Scientist: The target is antibiotic biosynthesis monooxygenase from Pseudanabaena sp. PCC 7367: MMTDLRYYAFATISVKPEFFADAKQAILAILPQTLAEEGCEMFTLHTDYDGVDYDEAEPILYLYEIFADEAAFNFHHAQAYTKQVFEKYKTWLAGEVIIKRLKRLPPEI

The starting design is a 75-residue minibinder: QSAEEKLLMFYVTLSPKAQERVERVFQKYGLADLDEEALEKARERVKGLSPEEKAELREKLGEFFAEALKKKLSQ

Here is the predicted structure of the unmutated complex.
Amino acid sequence: MMTDLRYYAFATISVKPEFFADAKQAILAILPQTLAEEGCEMFTLHTDYDGVDYDEAEPILYLYEIFADEAAFNFHHAQAYTKQVFEKYKTWLAGEVIIKRLKRLPPEI
Amino acid sequence: QSAEEKLLMFYVTLSPKAQERVERVFQKYGLADLDEEALEKARERVKGLSPEEKAELREKLGEFFAEALKKKLSQ
Repeated sequence: MMTDLRYYAFATISVKPEFFADAKQAILAILPQTLAEEGCEMFTLHTDYDGVDYDEAEPILYLYEIFADEAAFNFHHAQAYTKQVFEKYKTWLAGEVIIKRLKRLPPEI
Repeated sequence: QSAEEKLLMFYVTLSPKAQERVERVFQKYGLADLDEEALEKARERVKGLSPEEKAELREKLGEFFAEALKKKLSQ
């Protein structure tokens, strides 16, 4: 049976400008623990190509994540270190975190 | 324990796939060299730890790793 069980997630994180650096650092702080998770296959943080102008409204962080399966995705989100990021984010975000589960289209490279 | 030794102790507790991810970070930011003698020393220091003890160690050394990376990124 050839079923792709991977959980591909793309998160869009709209941050209040004054907290952009804090929001970025909160993810960096859990990066070693996240990379150590057996089921974490990719966890990469991005922002807009043109960079962030701190004088403009609503800079955005993007996370592209790949977990071995849905259980691995749930495991990551159940960890105390992950939950602590979401608690901090209640104060720092300009809106809700938007997380899309993606489907990988063939061919796999 | 040196900074590099702590990072290698973190590294040796990981699955092979996790090691590949962490190794790229070590190399990109110059955090640790994967010298074979140093790796064997790190493996000996974590040898005999229970799964619970390894998880506690990973948590503590993961925090150290995050701080080391933060310092590199602020340079």

Where do they meet?

Colleague: Mostly along a helical stretch of the target, from Gln25 to Ala36. Binder Phe10, Leu14 and Ala18 gather around target Ala36, while the binder's fourth helix lies against target Gln25, Leu28, Ala29 and Pro32. Binder Arg21 hydrogen-bonds to the target backbone at Leu35 and, in the following loop, Glu37 and Cys40. All structures and binding effects here are computed, and it would take experiments to confirm them.

Scientist: True or false: compared with the starting binder, R45K with A66Q changes binding very little.

Colleague: False; predicted binding improves greatly. Binder position 45, in the third helix, has no lasting target contact with either side chain. In the fourth helix, Ala66 touches target Ala29 and Pro32, whereas the longer Gln66 meets Ala29 and Ile30. The binder also shifts: its Ser15 hydrogen-bonds to target Glu38, its Val22 and Leu69 reach target Ala36 and Ala29 respectively, and its Lys70 leaves target Gln25. The new seating may explain the gain, though neither change is tested alone. This variant becomes the current lead.

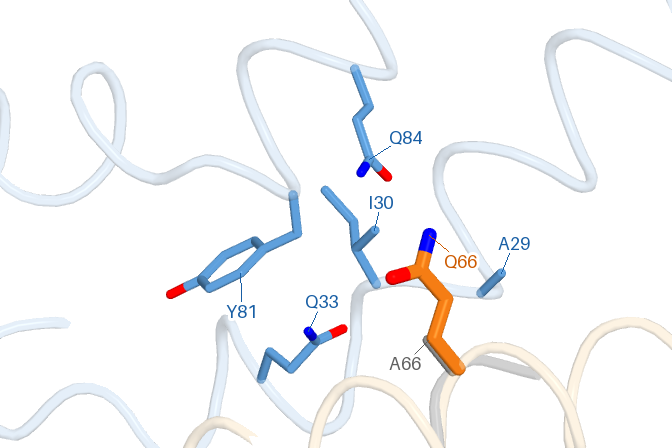
A66Q near target Ala29, Ile30 and Gln33, with the old binder laid onto the new pose, the old side chain gray, the new one orange and target residues blue. Throughout, dashed lines are the polar contacts of just the one model drawn; the text counts only contacts that most of the models share.

Scientist: Does the variant with E63A and F65V bind more tightly than the current lead?

Colleague: Yes, more tightly in the prediction, so both changes carry forward. Both sit in the binder's fourth helix. Position 63 only grazes target Gln33 before and after, and Val65 keeps the contact Phe65 has with target Pro32. Binder Val25 now reaches target Leu31 and Pro32, suggesting that less bulk on the fourth helix lets the second settle closer.

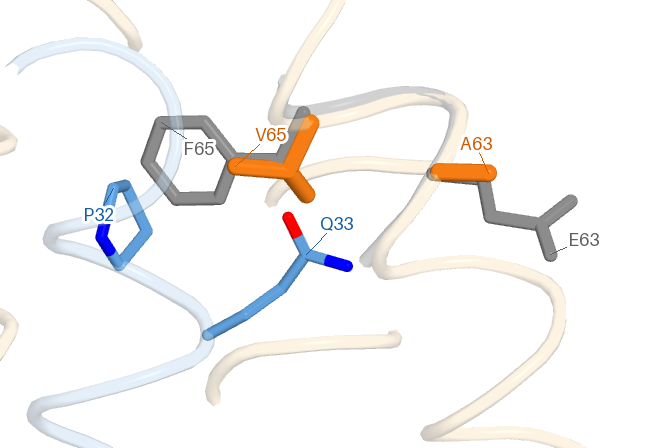
F65V and E63A beside target Pro32 and Gln33.

Scientist: Up, down, or flat: binding after V22S and L73V?

Colleague: Down sharply, by prediction, and the binder has no reliable placement. In the current lead, second-helix Val22 rests against target Pro32, Leu35 and Ala36, and fourth-helix Leu73 against target Gln25, Leu28 and Ala29. Serine brings a hydroxyl to a nonpolar patch, and valine has less reach than leucine. Either could be responsible, and neither is kept.

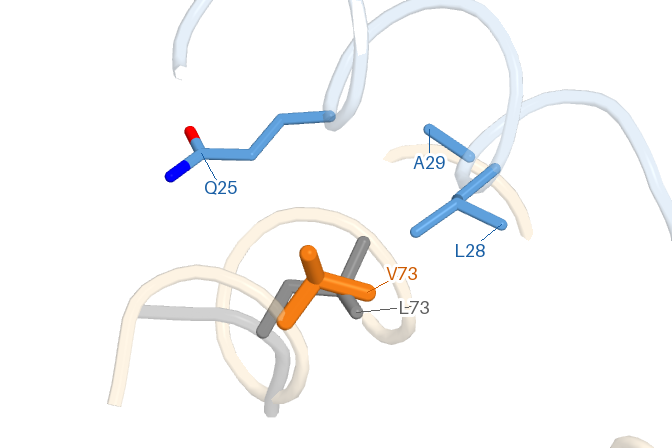
L73V with target Gln25, Leu28 and Ala29.

Scientist: Would R21W with L69F disrupt binding?

Colleague: Yes, modelled binding is badly disrupted, so the current lead stands. Its Arg21, in the second helix, offers several hydrogen-bond donors to the target backbone, an arrangement tryptophan cannot reproduce. Its Leu69, in the fourth helix, fits against target Ala29 and Pro32, where a rigid ring may crowd the surface. Both are inferences, since the variant yields no trustworthy complex.

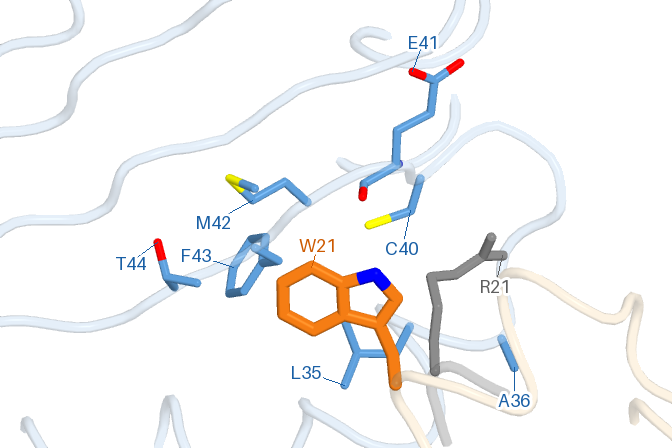
R21W near target Leu35, Ala36, Cys40 and Glu41.

Scientist: After A18V and F26H, how well does this binder bind?

Colleague: Probably far less well; the prediction cannot settle on where it sits. Both positions are in the binder's second helix. Ala18 lies against target Ala36, perhaps with no room for a branched side chain. Phe26 only brushes target Pro32, but a more polar histidine might disturb the binder's own packing. Both changes are dropped.

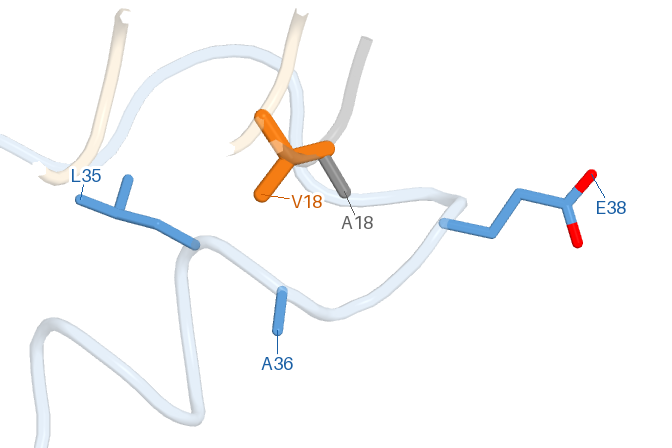
A18V beside target Leu35, Ala36 and Glu38.

Scientist: True or false: M9L, Q27E and A32V together change binding very little.

Colleague: True, as computed. These binder positions lie in the first helix, the second helix and a loop, respectively. None holds a contact with the target before or after, which probably explains why even an added charge goes unnoticed. The current lead stays.

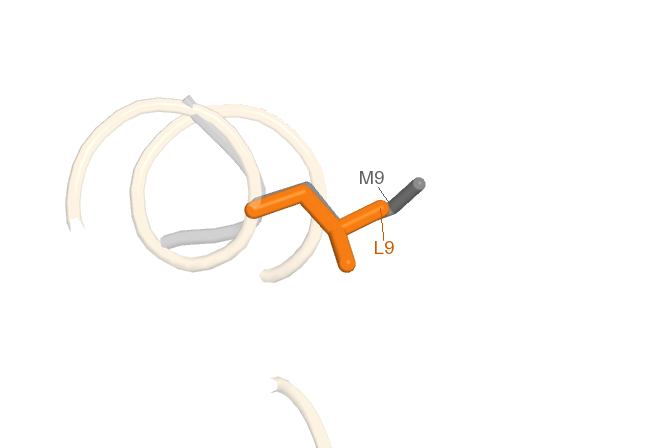
M9L, with no target residue near enough to draw.

Scientist: Does the variant with G62V, A63G and L69V bind more tightly than the current lead?

Colleague: No, it is predicted to bind much less tightly, and is set aside. On the binder's fourth helix, Val62 meets target Gln33 and Tyr81, where glycine only skims Gln33. Position 63 loses its faint touch on that glutamine, and Val69 still meets target Ala29 and Pro32. Binder Arg21 and Val25 gain contacts, while Phe10 loses target Pro32 and Gln66 loses target Ile30. This mixed picture doesn't explain so large a drop, though glycine and valine both tend to form helices less readily than alanine and leucine.

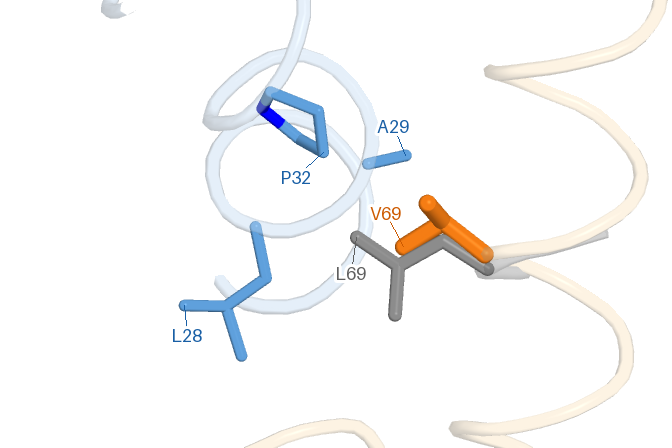
L69V with target Leu28, Ala29 and Pro32.

Scientist: Up, down, or flat: binding after L14P and L73K?

Colleague: Far down in the prediction, with no dependable bound arrangement, so neither is kept. Binder Leu14 reaches from a loop to target Ala36, and proline could distort that loop by restricting its backbone. Lysine at binder position 73 would bring a charge to where leucine covers the nonpolar target Leu28 and Ala29. Their effects cannot be separated here.

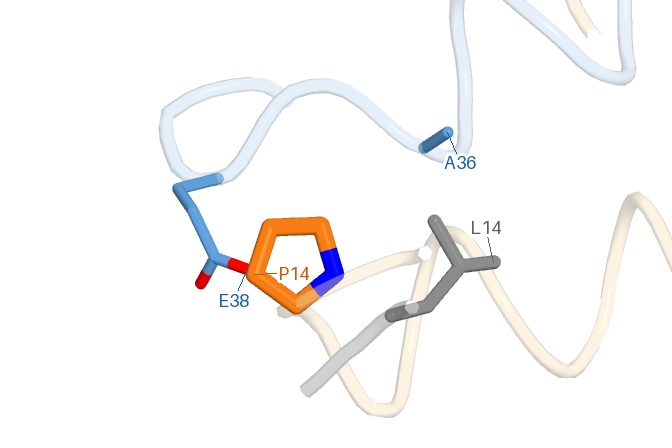
L14P near target Ala36 and Glu38, with the variant laid onto the earlier design's pose.

Scientist: Would L14Q with R21Q disrupt binding?

Colleague: Yes, expected binding suffers severely, and the current lead remains. Binder Gln21 still hydrogen-bonds to the target backbone at Leu35 and Cys40, but misses Glu37. Binder Gln14 still touches target Ala36, now with a polar side chain. Binder Val22 loses target Leu35, although Gln66 gains a hydrogen bond to target Gln33. Glutamine may be a poor stand-in for arginine's reach and charge, for leucine's oily surface, or for both.

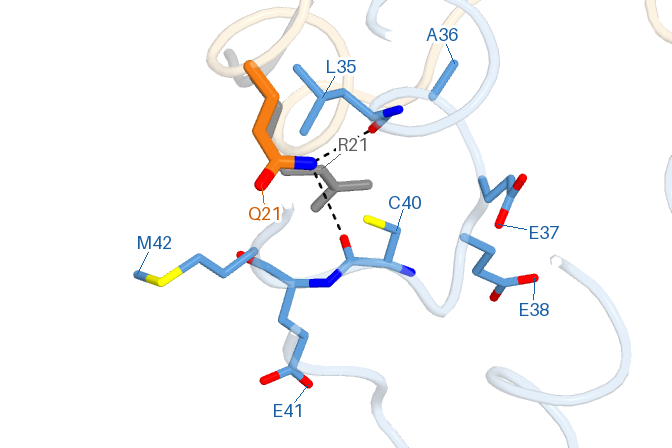
R21Q with target Leu35, Glu37, Cys40 and their neighbours.

Scientist: After K17A, V65A and L69M, how well does this binder bind?

Colleague: Probably better than before, according to the prediction, and this becomes the current lead. Binder Met69 keeps leucine's contacts with target Ala29 and Pro32 and adds Leu28, plausibly because its unbranched, flexible chain reaches further. Binder Ala65 still touches target Pro32, and position 17, in the second helix, stays clear of the target. Binder Arg21 gains target Glu41, while Lys70 loses target Ala29. The alanines may also steady their helices, so the credit belongs to the set.

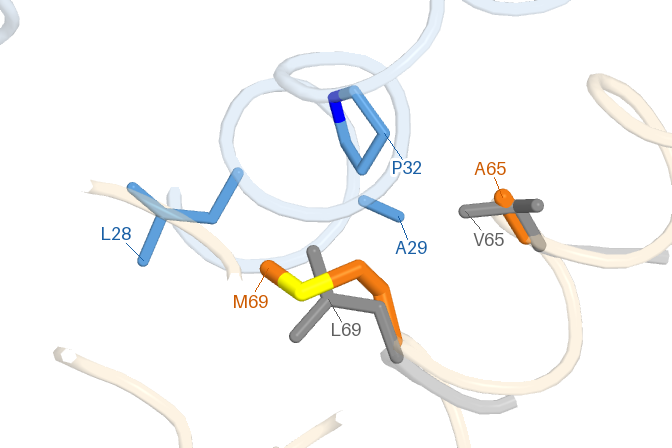
L69M and V65A against target Leu28, Ala29 and Pro32.

Scientist: True or false: compared with the current lead, M9L with R58A changes binding very little.

Colleague: True; predicted binding is about the same, and the pair is not adopted. Neither binder position, in the first and fourth helices, steadily engages the target before or after. The backbone hydrogen bond from binder Gly62 to target Gln33, present in the current lead, disappears, which suggests it contributes little.

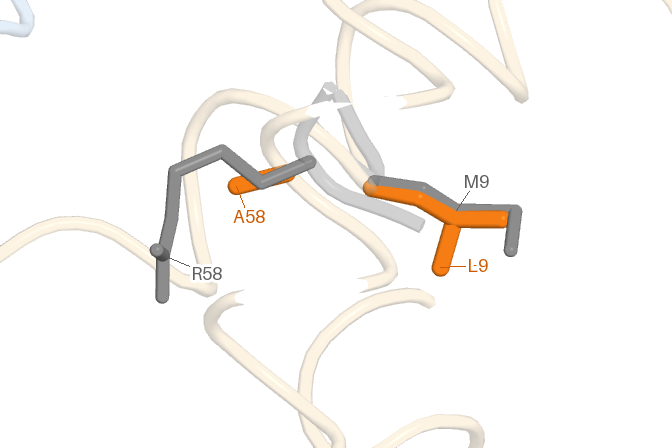
M9L and R58A, with no target residue within drawing range.

Scientist: Does the variant with A63K and K71E bind more tightly?

Colleague: No, about as tightly in the model, so the current lead holds. On the binder's fourth helix, Lys63 only grazes target Gln33, as alanine does, and position 71 has no lasting target contact with either charge. Both seem too peripheral for these changes to matter.

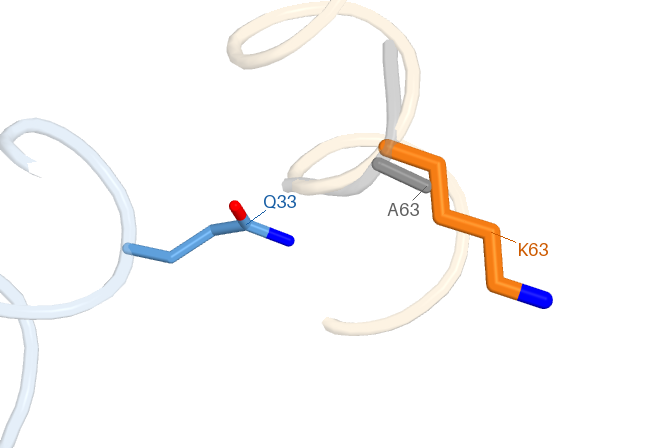
A63K beside target Gln33.

Scientist: Up, down, or flat: binding after F10Y, L14Y and A18T?

Colleague: Steeply down, as computed, with the binder's position left uncertain. In the current lead all three residues touch target Ala36, and first-helix Phe10 also covers target Pro32. Each change adds a hydroxyl to this nonpolar cluster, along with bulk. Crowding or the cost of burying polar groups could explain the loss. None carries forward.

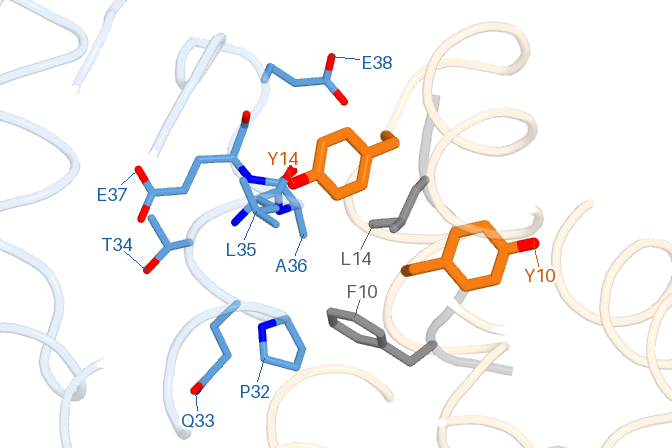
L14Y and F10Y near target Pro32 through Glu38, with the variant laid onto the earlier design's pose.

Scientist: Would Y11F with K70E disrupt binding?

Colleague: No, predicted binding looks undisturbed. Binder position 11, in the first helix, stays off the interface. Fourth-helix Lys70 sits near the like charge of target Lys88, so glutamate might seem helpful, but it makes only glancing contact with target Ala29 and Lys88. Binder Gly62 also loses its hydrogen bond to target Gln33. With no net gain, the current lead stays.

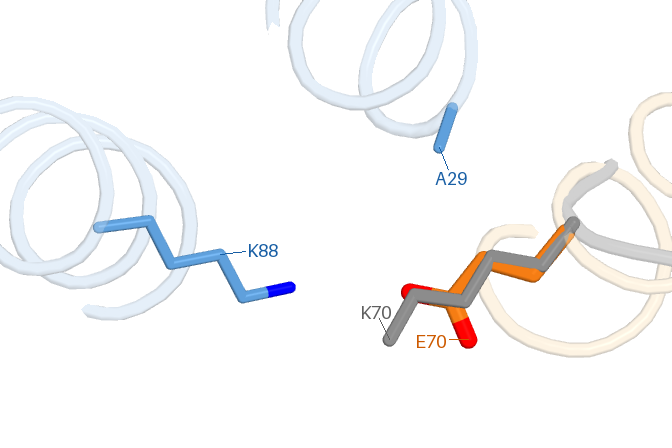
K70E with target Ala29 and Lys88.

Scientist: After R21L and G62M, how well does this binder bind?

Colleague: Probably much less well, and no convincing complex is predicted. Leucine's side chain cannot make the hydrogen bonds that binder Arg21 gives the target backbone. Methionine adds bulk where binder Gly62 approaches target Gln33. Losing arginine fits the other variants at position 21, although each includes a second change. Both changes are discarded.

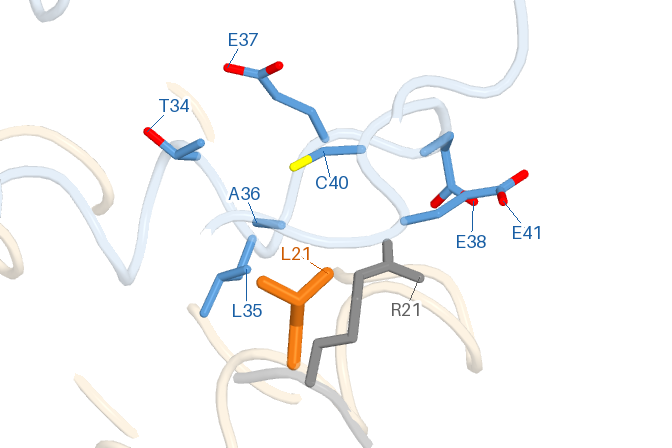
R21L near target Leu35, Glu37, Cys40 and Glu41, with the variant laid onto the earlier design's pose.

Scientist: True or false: Y29F, L31A and A63E together change binding very little.

Colleague: False; predicted binding deteriorates, so the current lead stands. In the binder's second helix, Phe29 rests against target Leu28, which tyrosine only brushes, but binder Met69 loses that same residue. Shortening binder Leu31, in a loop, removes a faint contact with target Pro32, and Glu63 skims target Gln33 as alanine does. Binder Phe26 and Lys70 gain target Pro32 and Ala29, respectively. The rearranged packing may fit less well, but the contacts single out no cause.

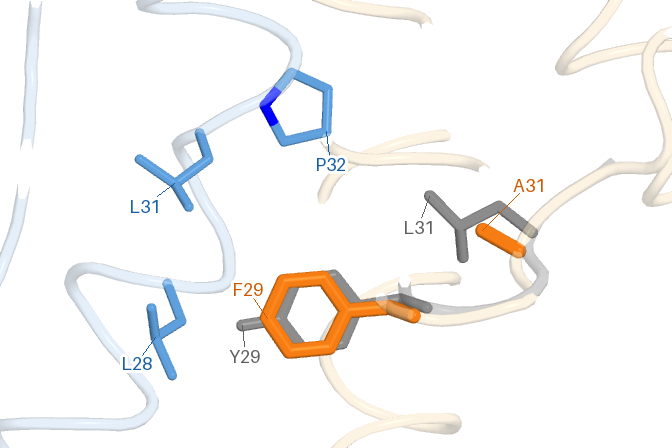
Y29F and L31A near target Leu28, Leu31 and Pro32.

Scientist: Which design is best overall?

Colleague: The one carrying K17A, R45K, E63A, F65A, A66Q and L69M, with position 65 passing through valine on the way. It is predicted to bind far better than the start, with a confidently modelled interface: QSAEEKLLMFYVTLSPAAQERVERVFQKYGLADLDEEALEKAREKVKGLSPEEKAELREKLGAFAQEAMKKKLSQ

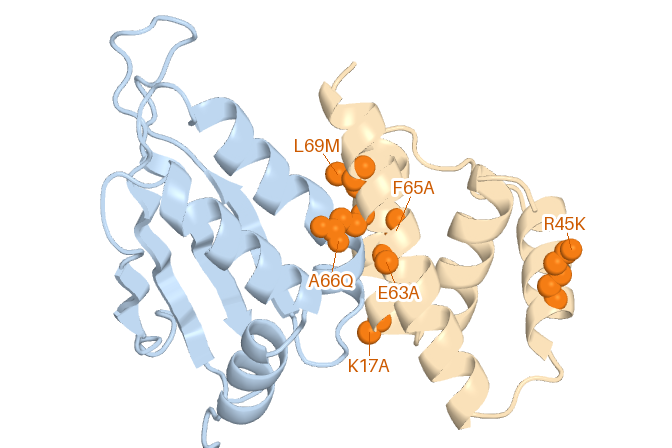
The whole final complex, with the target pale blue, the binder pale orange and side chains that differ from the start as orange spheres.

Scientist: What does this target want from a binder?

Colleague: The predictions favor a close, largely nonpolar fit over target Leu28, Ala29, Pro32 and Ala36. Binder Phe10, Leu14, a small Ala18 and Val22 surround target Ala36, while binder Val25 and a small residue at 65 meet target Pro32. Binder Gln66, a flexible Met69 and Leu73 cover the area around target Ala29. At the target's loop, they favor binder Arg21 for bonding to the backbone, with Ser15 bonding to target Glu38.

Because the changes come in groups, the warnings for single positions are inferences. The predictions argue against replacing binder Arg21, adding polarity or bulk around target Ala36, enlarging binder Gly62, putting a ring or valine at 69, and shortening or charging Leu73. Changes away from the interface, and charge reversal at its rim, appear to offer little.